# Antibody variants against a cold-shock protein from Intrasporangiaceae

The target was a cold-shock protein from Intrasporangiaceae: MQATVFSHAPDGATVVVTDDGLRLSAEPSVFAASGLRFLRPGQRVSITVEGSAVTRVWIVGIGDGETIG

The starting antibody Fv had a heavy chain (HC) and a light chain (LC), each numbered sequentially: VH: QVQLVQSGAEVKKPGASVKVSCKAFGYTFTDSPMHWVRQAPGQGLEWVGWIFPDSGLSRYAQKFQGRVTMTRDTSISTAYMELSRLRSDDTAVYYCARDSVRDGGSLDSWGQGTMVTVSS VL: DIQMTQSPSSVSASVGDRVTIACQASQYINNYLNWYQQRPGKAPQLLIYKASSLQSGVPSRFSGSGSGTDFTLTINSLQPEDFATYYCQQIQSTPLTFGGGTKLEIK

Modelled complex:
Amino acid sequence: MQATVFSHAPDGATVVVTDDGLRLSAEPSVFAASGLRFLRPGQRVSITVEGSAVTRVWIVGIGDGETIG
Amino acid sequence: QVQLVQSGAEVKKPGASVKVSCKAFGYTFTDSPMHWVRQAPGQGLEWVGWIFPDSGLSRYAQKFQGRVTMTRDTSISTAYMELSRLRSDDTAVYYCARDSVRDGGSLDSWGQGTMVTVSS
Amino acid sequence: DIQMTQSPSSVSASVGDRVTIACQASQYINNYLNWYQQRPGKAPQLLIYKASSLQSGVPSRFSGSGSGTDFTLTINSLQPEDFATYYCQQIQSTPLTFGGGTKLEIK
Repeated sequence: MQATVFSHAPDGATVVVTDDGLRLSAEPSVFAASGLRFLRPGQRVSITVEGSAVTRVWIVGIGDGETIG
Repeated sequence: QVQLVQSGAEVKKPGASVKVSCKAFGYTFTDSPMHWVRQAPGQGLEWVGWIFPDSGLSRYAQKFQGRVTMTRDTSISTAYMELSRLRSDDTAVYYCARDSVRDGGSLDSWGQGTMVTVSS
Repeated sequence: DIQMTQSPSSVSASVGDRVTIACQASQYINNYLNWYQQRPGKAPQLLIYKASSLQSGVPSRFSGSGSGTDFTLTINSLQPEDFATYYCQQIQSTPLTFGGGTKLEIK
């Protein structure tokens, strides 16, 4: 599903908001596994969710490399 | 010191549009979401929407969808809210407020407010 | 949308009193709740974020508690400058709704 990055902490903890406005959190390990260097507020991302937790984050058309930004 | 300075009061007729500006000082404008919140005279606070200045992406409360547009100009650290097809119940003070990205978010700095009066 | 219900809508109290303001969410919001103070004719100011964390510069007589759906703002030893209206706000889900406000009157 698609979401927007709300915040991204130095340790990799990430908060996203879904298109329906729901706030969801990704643990630092989820970001670390993404291969992205950093994320910024307002960045569009793809996510996988299990329950209330984000389990995967990526950017469509970019592998595990870099953020668009 | 973070400061948000808004444009001056506006008096409009029903059916017109208004565009309120909010100039940001004392922080990196593109690092934090900007909210717009309004308050009708004698009433509580109502969230209008937000914009992420870096991407320009905006989201609005459903009741304003189709009438509000939030934009920004990053070269002058300024956010804008435009409300169209004004009606008398749009009379309110309109605030911009910076969202803190720390600790899950909060509106930690507010503009002085812009009074918009809609009257025939 | 998540509705935020504040109680009471107004309260009169004396300087030195302990005042408690309640805020209830219509859905689970974890600890994603903020408290604001608005003095007459002024913009709101952040008091408490994340339900219980005190914003920098806010006097320690203010405290917040709660999680889930039920939240409380407490003012210990009320001061004359605390005359204001207080709002809670949930940030769990957009639209980021506010409570209806609690007007605190001194005396």

All structures and outcomes were computed rather than measured, so every statement about binding is a prediction.

## 1. LC Thr94Glu

LC Thr94Glu was predicted to weaken binding. In the starting design, which remained the baseline, this CDR-L3 threonine lay against target Gly21, and their backbones shared a hydrogen bond. The variant could not be placed reliably on the target, leaving the cause unclear.

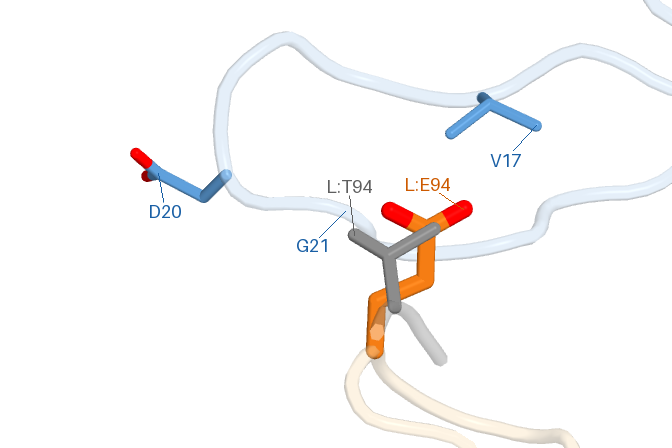
LC Thr94Glu near target Val17, Asp20 and Gly21, with the old side chain in gray, the new one in orange and target residues in blue. In every panel, a dashed line is a polar contact in that particular model; the discussion ignores those that don't recur across predictions.

## 2. HC Phe52Asp and Gly105Ile

Predicted affinity fell with HC Phe52Asp and Gly105Ile. Phe52, in CDR-H2, had rested against target Thr4, Phe6, Pro41 and Gly42, while Gly105, in CDR-H3, only grazed Phe6. The variant gave no dependable complex, and neither change could be blamed individually.

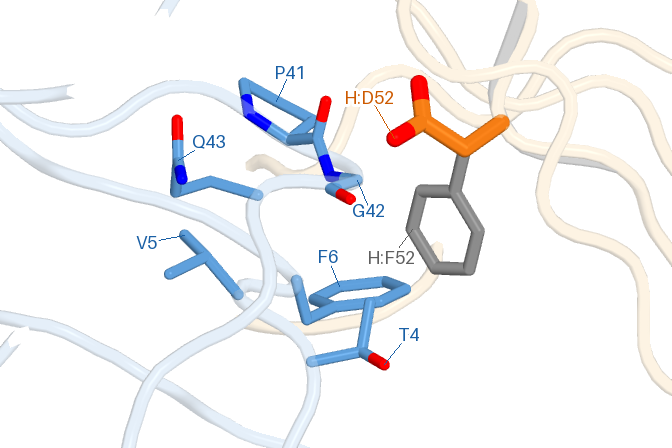
HC Phe52Asp, overlaid on the baseline pose, beside target Thr4, Phe6, Pro41 and Gly42.

## 3. HC Phe52Asn

HC Phe52Asn had a negative predicted effect. Its new contacts were uncertain, but a small polar amide probably could not replace the broad nonpolar ring against target Phe6 and Pro41.

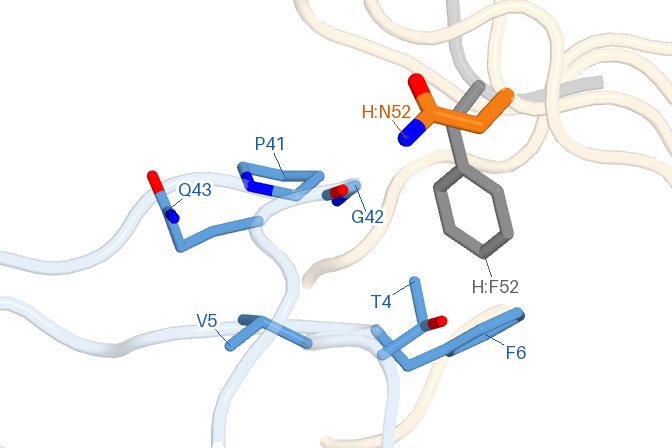
HC Phe52Asn with target Thr4, Phe6, Pro41 and Gly42.

## 4. HC Phe52Pro

With HC Phe52Pro, the modelled interaction got weaker. No reliable pose emerged. Although nonpolar, proline is short and constrains the backbone, so it may have failed to span the patch that phenylalanine covered.

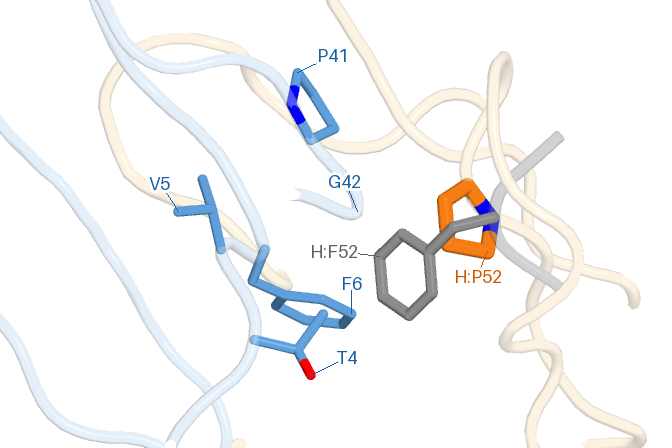
HC Phe52Pro beside target Thr4, Phe6, Pro41 and Gly42.

## 5. HC Asp99Pro

HC Asp99Pro was predicted to be harmful, and the starting design remained the baseline. The aspartate, at the base of CDR-H3, had lain against target Phe6. Proline may have distorted the loop, although the variant's placement was too uncertain to show this.

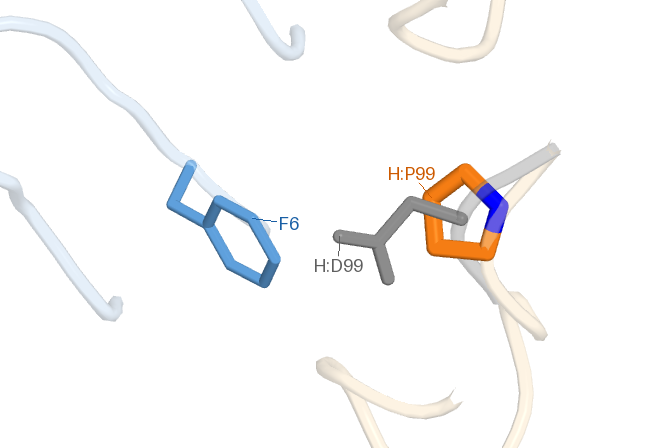
HC Asp99Pro, overlaid on the baseline pose, next to target Phe6.

## 6. HC Pro33Val and Gly104Tyr

Predicted affinity rose with HC Pro33Val and Gly104Tyr, and both entered the baseline. In CDR-H1, valine kept proline's contact with target Phe6. In CDR-H3, Gly104 had offered a backbone hydrogen bond to target Arg23, whereas tyrosine lay against Val15 and Arg23 and hydrogen-bonded to Ser25.

Elsewhere, new hydrogen bonds joined HC Thr30 to target Arg40, HC Arg59 to the backbone of target Thr18, and LC Tyr32 to target Ser25. HC Ser55 lost its bond to target Gly42, and HC Leu57 its contact with target Arg44. The added ring plausibly buried more surface, but the round did not separate the two changes.

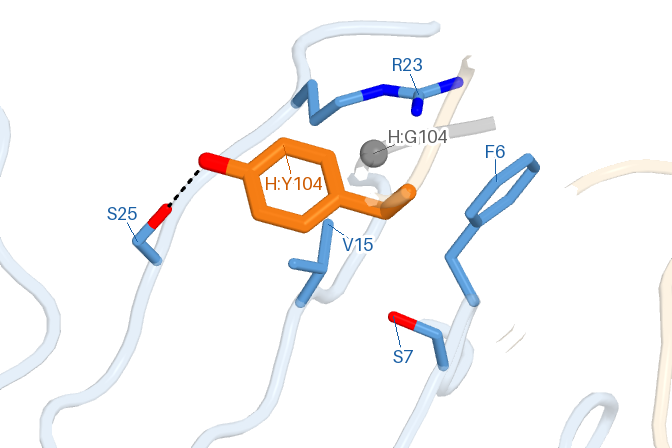
HC Gly104Tyr among target Phe6, Val15, Arg23 and Ser25.

## 7. HC Asp99Trp

HC Asp99Trp was predicted to weaken binding greatly. The variant had no trustworthy pose. Since proline had also fared poorly at this position near target Phe6, aspartate may have supported a loop shape that neither replacement preserved.

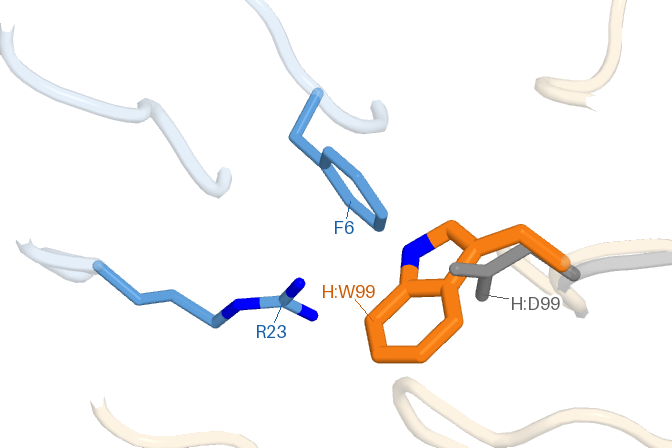
HC Asp99Trp, overlaid on the baseline pose, with target Phe6 and Arg23.

## 8. HC His35Trp and LC Leu96Glu

Together, HC His35Trp and LC Leu96Glu had a strongly negative predicted effect. The CDR-H1 histidine had only brushed target Phe6, and the CDR-L3 leucine target Arg23. Extra bulk or charge may have disturbed the junction of the antibody chains, but no reliable complex was obtained and neither change was tried alone.

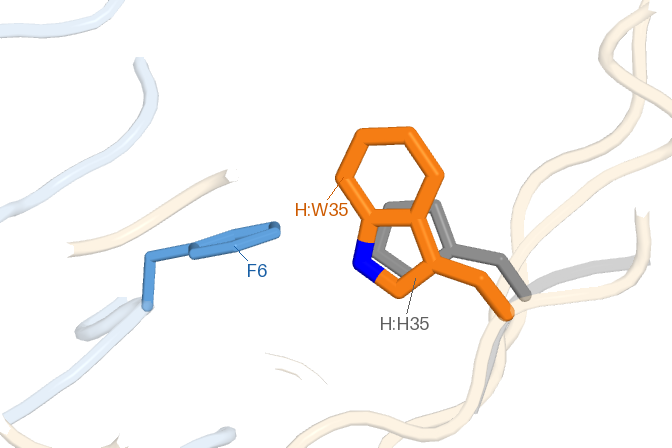
HC His35Trp next to target Phe6.

## 9. HC Val33Tyr

Predicted affinity fell sharply with HC Val33Tyr. Valine, like proline before it, had fitted against target Phe6. The tyrosine's contacts could not be established, but its ring was perhaps too large for a site that accepted compact residues.

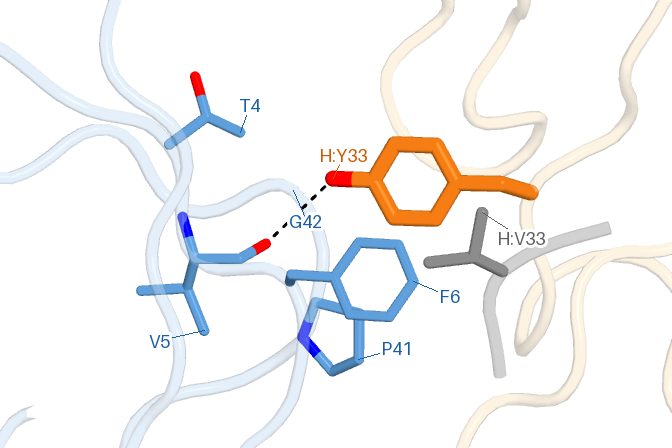
HC Val33Tyr near target Thr4, Phe6 and Pro41.

## 10. LC Thr94Glu

LC Thr94Glu, now made alongside HC Val33 and Tyr104, strengthened the modelled interaction and was carried forward. Glutamate kept both the packing and the backbone hydrogen bond with target Gly21. HC Asp103 gained a salt bridge to target Arg23, and HC Tyr104 reached target Val17. Against this, LC Lys50 came near the similarly charged Arg23, and HC Thr30 and Asp31 lost their polar links to target Arg40.

The same change had been predicted to be harmful in round 1, so its effect appeared to depend on the surrounding sequence. Its local contacts did not explain the reversal.

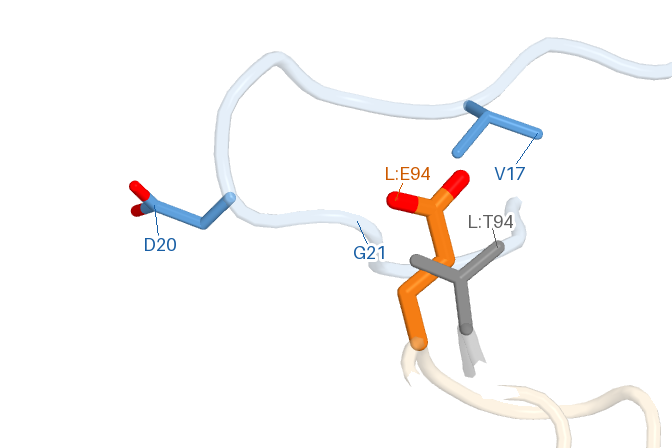
LC Thr94Glu with target Val17, Asp20 and Gly21.

## 11. HC Arg59Ser

The predicted effect of HC Arg59Ser was negative. This CDR-H2 arginine had hydrogen-bonded to the backbone of target Thr18 and lain against Asp19. Serine made no lasting target contact, probably because it was too short, and a new contact between HC Leu57 and target Thr4 apparently did not compensate.

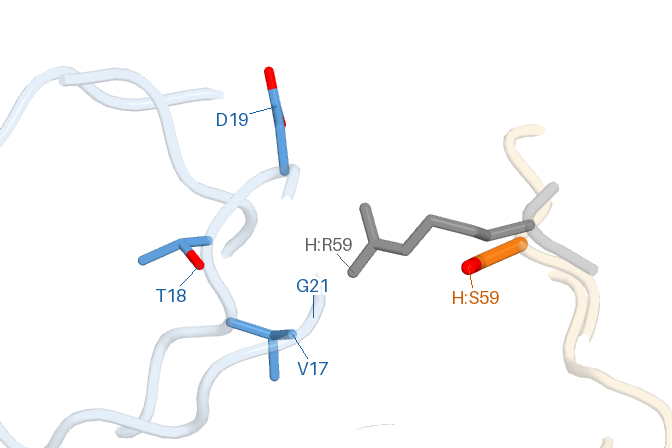
HC Arg59Ser beside target Val17, Thr18 and Asp19.

## 12. HC Asp103Gly

HC Asp103Gly made the modelled interaction much weaker. The salt bridge to target Arg23 gave way to glancing contacts with target Phe6, Ser7 and Val15. Losing that charge pair, and perhaps loosening CDR-H3, seemed to outweigh any relief from LC Lys50 no longer lying near Arg23.

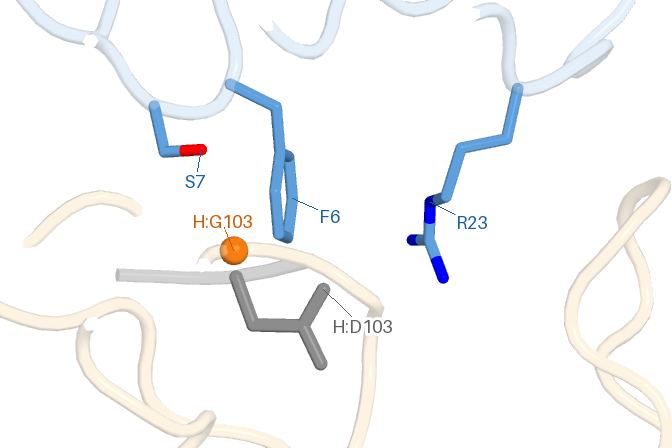
HC Asp103Gly with target Phe6, Ser7 and Arg23.

## 13. LC Glu94Tyr

LC Glu94Tyr was predicted to be very harmful. Glutamate had sat against target Gly21, backbone bonded to backbone, whereas the variant could not be positioned with confidence. A bulky ring may have obstructed this close approach.

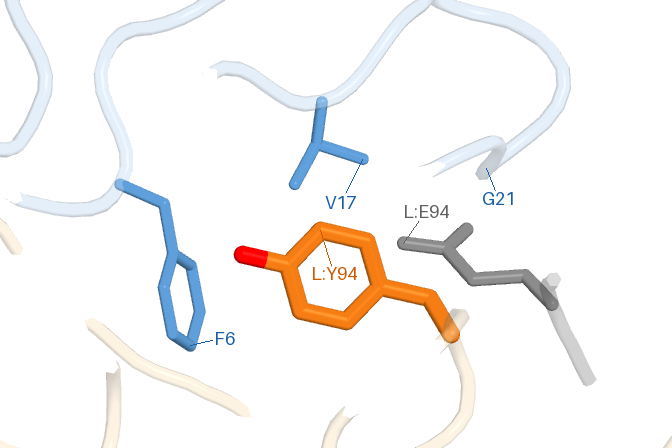
LC Glu94Tyr near target Phe6, Val17 and Gly21.

## 14. HC Arg102Gln

HC Arg102Gln left predicted affinity about the same, and the baseline kept arginine. That CDR-H3 residue had only skimmed target Ser7, Ala9 and Pro10, and glutamine skimmed Ser7 alone, suggesting that neither side chain contributed much.

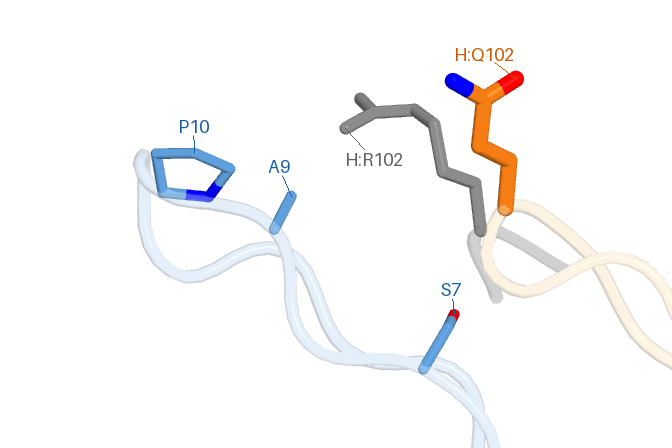
HC Arg102Gln beside target Ser7, Ala9 and Pro10.

## 15. HC Phe52Leu

HC Phe52Leu was predicted to weaken binding. Of the phenylalanine's contacts with target Thr4, Phe6, Pro41 and Gly42, leucine retained only the last. Taken with the earlier replacements, this suggested that the patch needed the ring's size and flat shape as well as its nonpolar character.

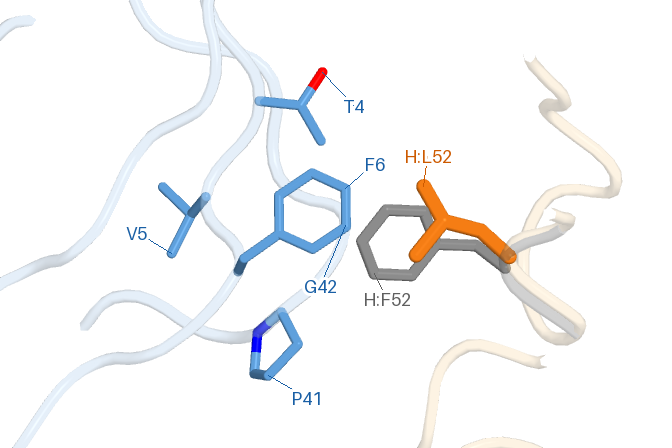
HC Phe52Leu with target Thr4, Phe6, Pro41 and Gly42.

## 16. HC Arg59Tyr and Asp99Met

Combining HC Arg59Tyr and Asp99Met made predicted affinity fall steeply. Arginine had engaged target Thr18 and Asp19, while aspartate by now made only faint contact with target Phe6. The new arrangement was uncertain. Both positions had resisted other replacements, so either change or both could have been responsible.

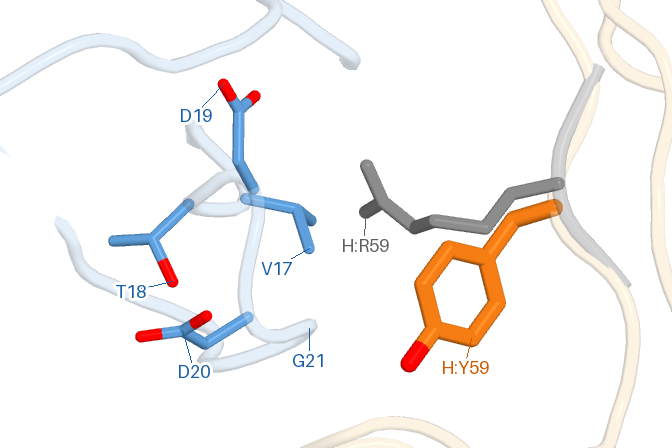
HC Arg59Tyr, overlaid on the baseline pose, near target Thr18, Asp19 and Asp20.

## 17. HC Tyr104Phe

HC Tyr104Phe was predicted to be helpful and joined the baseline. Phenylalanine kept the packing against target Phe6, Val17 and Arg23, although the backbone hydrogen bond to Arg23 was lost. The contacts did not explain the gain directly, but a ring without a hydroxyl may have been easier to bury on this largely nonpolar surface.

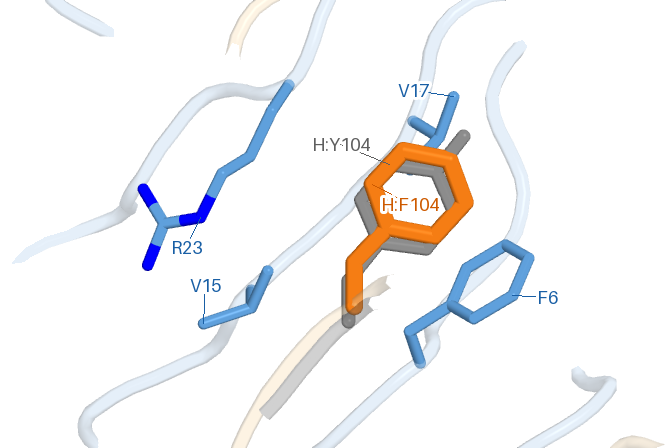
HC Tyr104Phe among target Phe6, Val15, Val17 and Arg23.

## 18. HC Val101Gly

HC Val101Gly had a positive predicted effect and was retained. At this CDR-H3 position, both residues touched target Phe6 and Ser7 only lightly, so the contacts offered no explanation. Glycine may have let the loop settle with less strain.

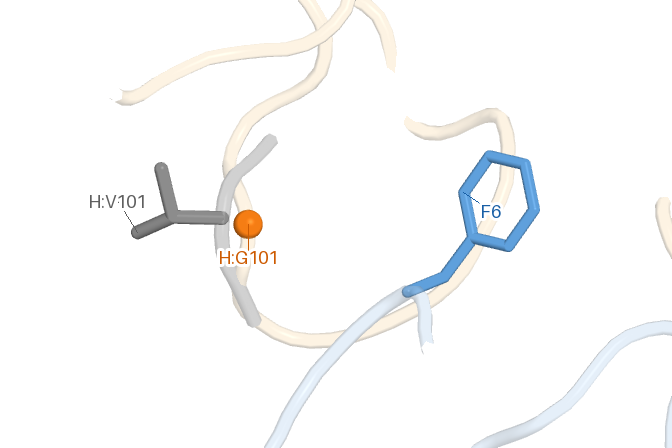
HC Val101Gly next to target Phe6.

## The resulting design and the target's preferences

The best design of the series carried HC Pro33Val, Val101Gly and Gly104Phe together with LC Thr94Glu: VH: QVQLVQSGAEVKKPGASVKVSCKAFGYTFTDSVMHWVRQAPGQGLEWVGWIFPDSGLSRYAQKFQGRVTMTRDTSISTAYMELSRLRSDDTAVYYCARDSGRDFGSLDSWGQGTMVTVSS VL: DIQMTQSPSSVSASVGDRVTIACQASQYINNYLNWYQQRPGKAPQLLIYKASSLQSGVPSRFSGSGSGTDFTLTINSLQPEDFATYYCQQIQSEPLTFGGGTKLEIK

It was predicted to bind far more strongly than the starting design, and its interface was modelled with confidence.

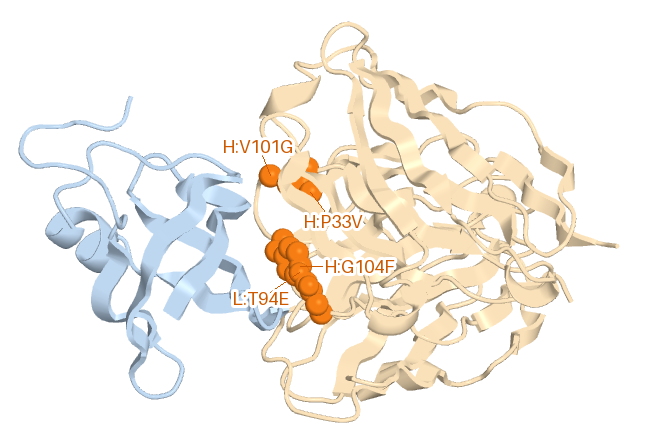
The whole final complex, with the target in pale blue, the antibody in pale orange and side chains that differ from the start as orange spheres.

The predictions favored nonpolar cover around target Phe6, supplied by a compact HC Val33 and the aromatic HC Trp50, Phe52 and Phe104. Phe52 extended that cover to target Thr4, Pro41 and Gly42, and Phe104 to target Val17 and Arg23.

Around target Arg23, they favored an acidic partner at HC 103, accompanied by hydrogen bonds from LC Tyr32 and Gln92. A long, basic HC Arg59 suited target Thr18 and Asp19, forming a salt bridge with the latter in the final model. LC 94 met target Gly21 backbone to backbone, with glutamate preferred only once HC Val33 and Tyr104 were present. At the margins, glycine was favored over valine at HC 101, and HC 102 accepted arginine or glutamine.

The predictions argued against replacing HC Phe52 with smaller residues, shortening HC Arg59, removing the charge of HC Asp103, or placing tyrosine at HC 33 or LC 94. Light contact did not make a position safe to alter: the paired change at HC His35 and LC Leu96 was disfavored, as was every variant that replaced HC Asp99.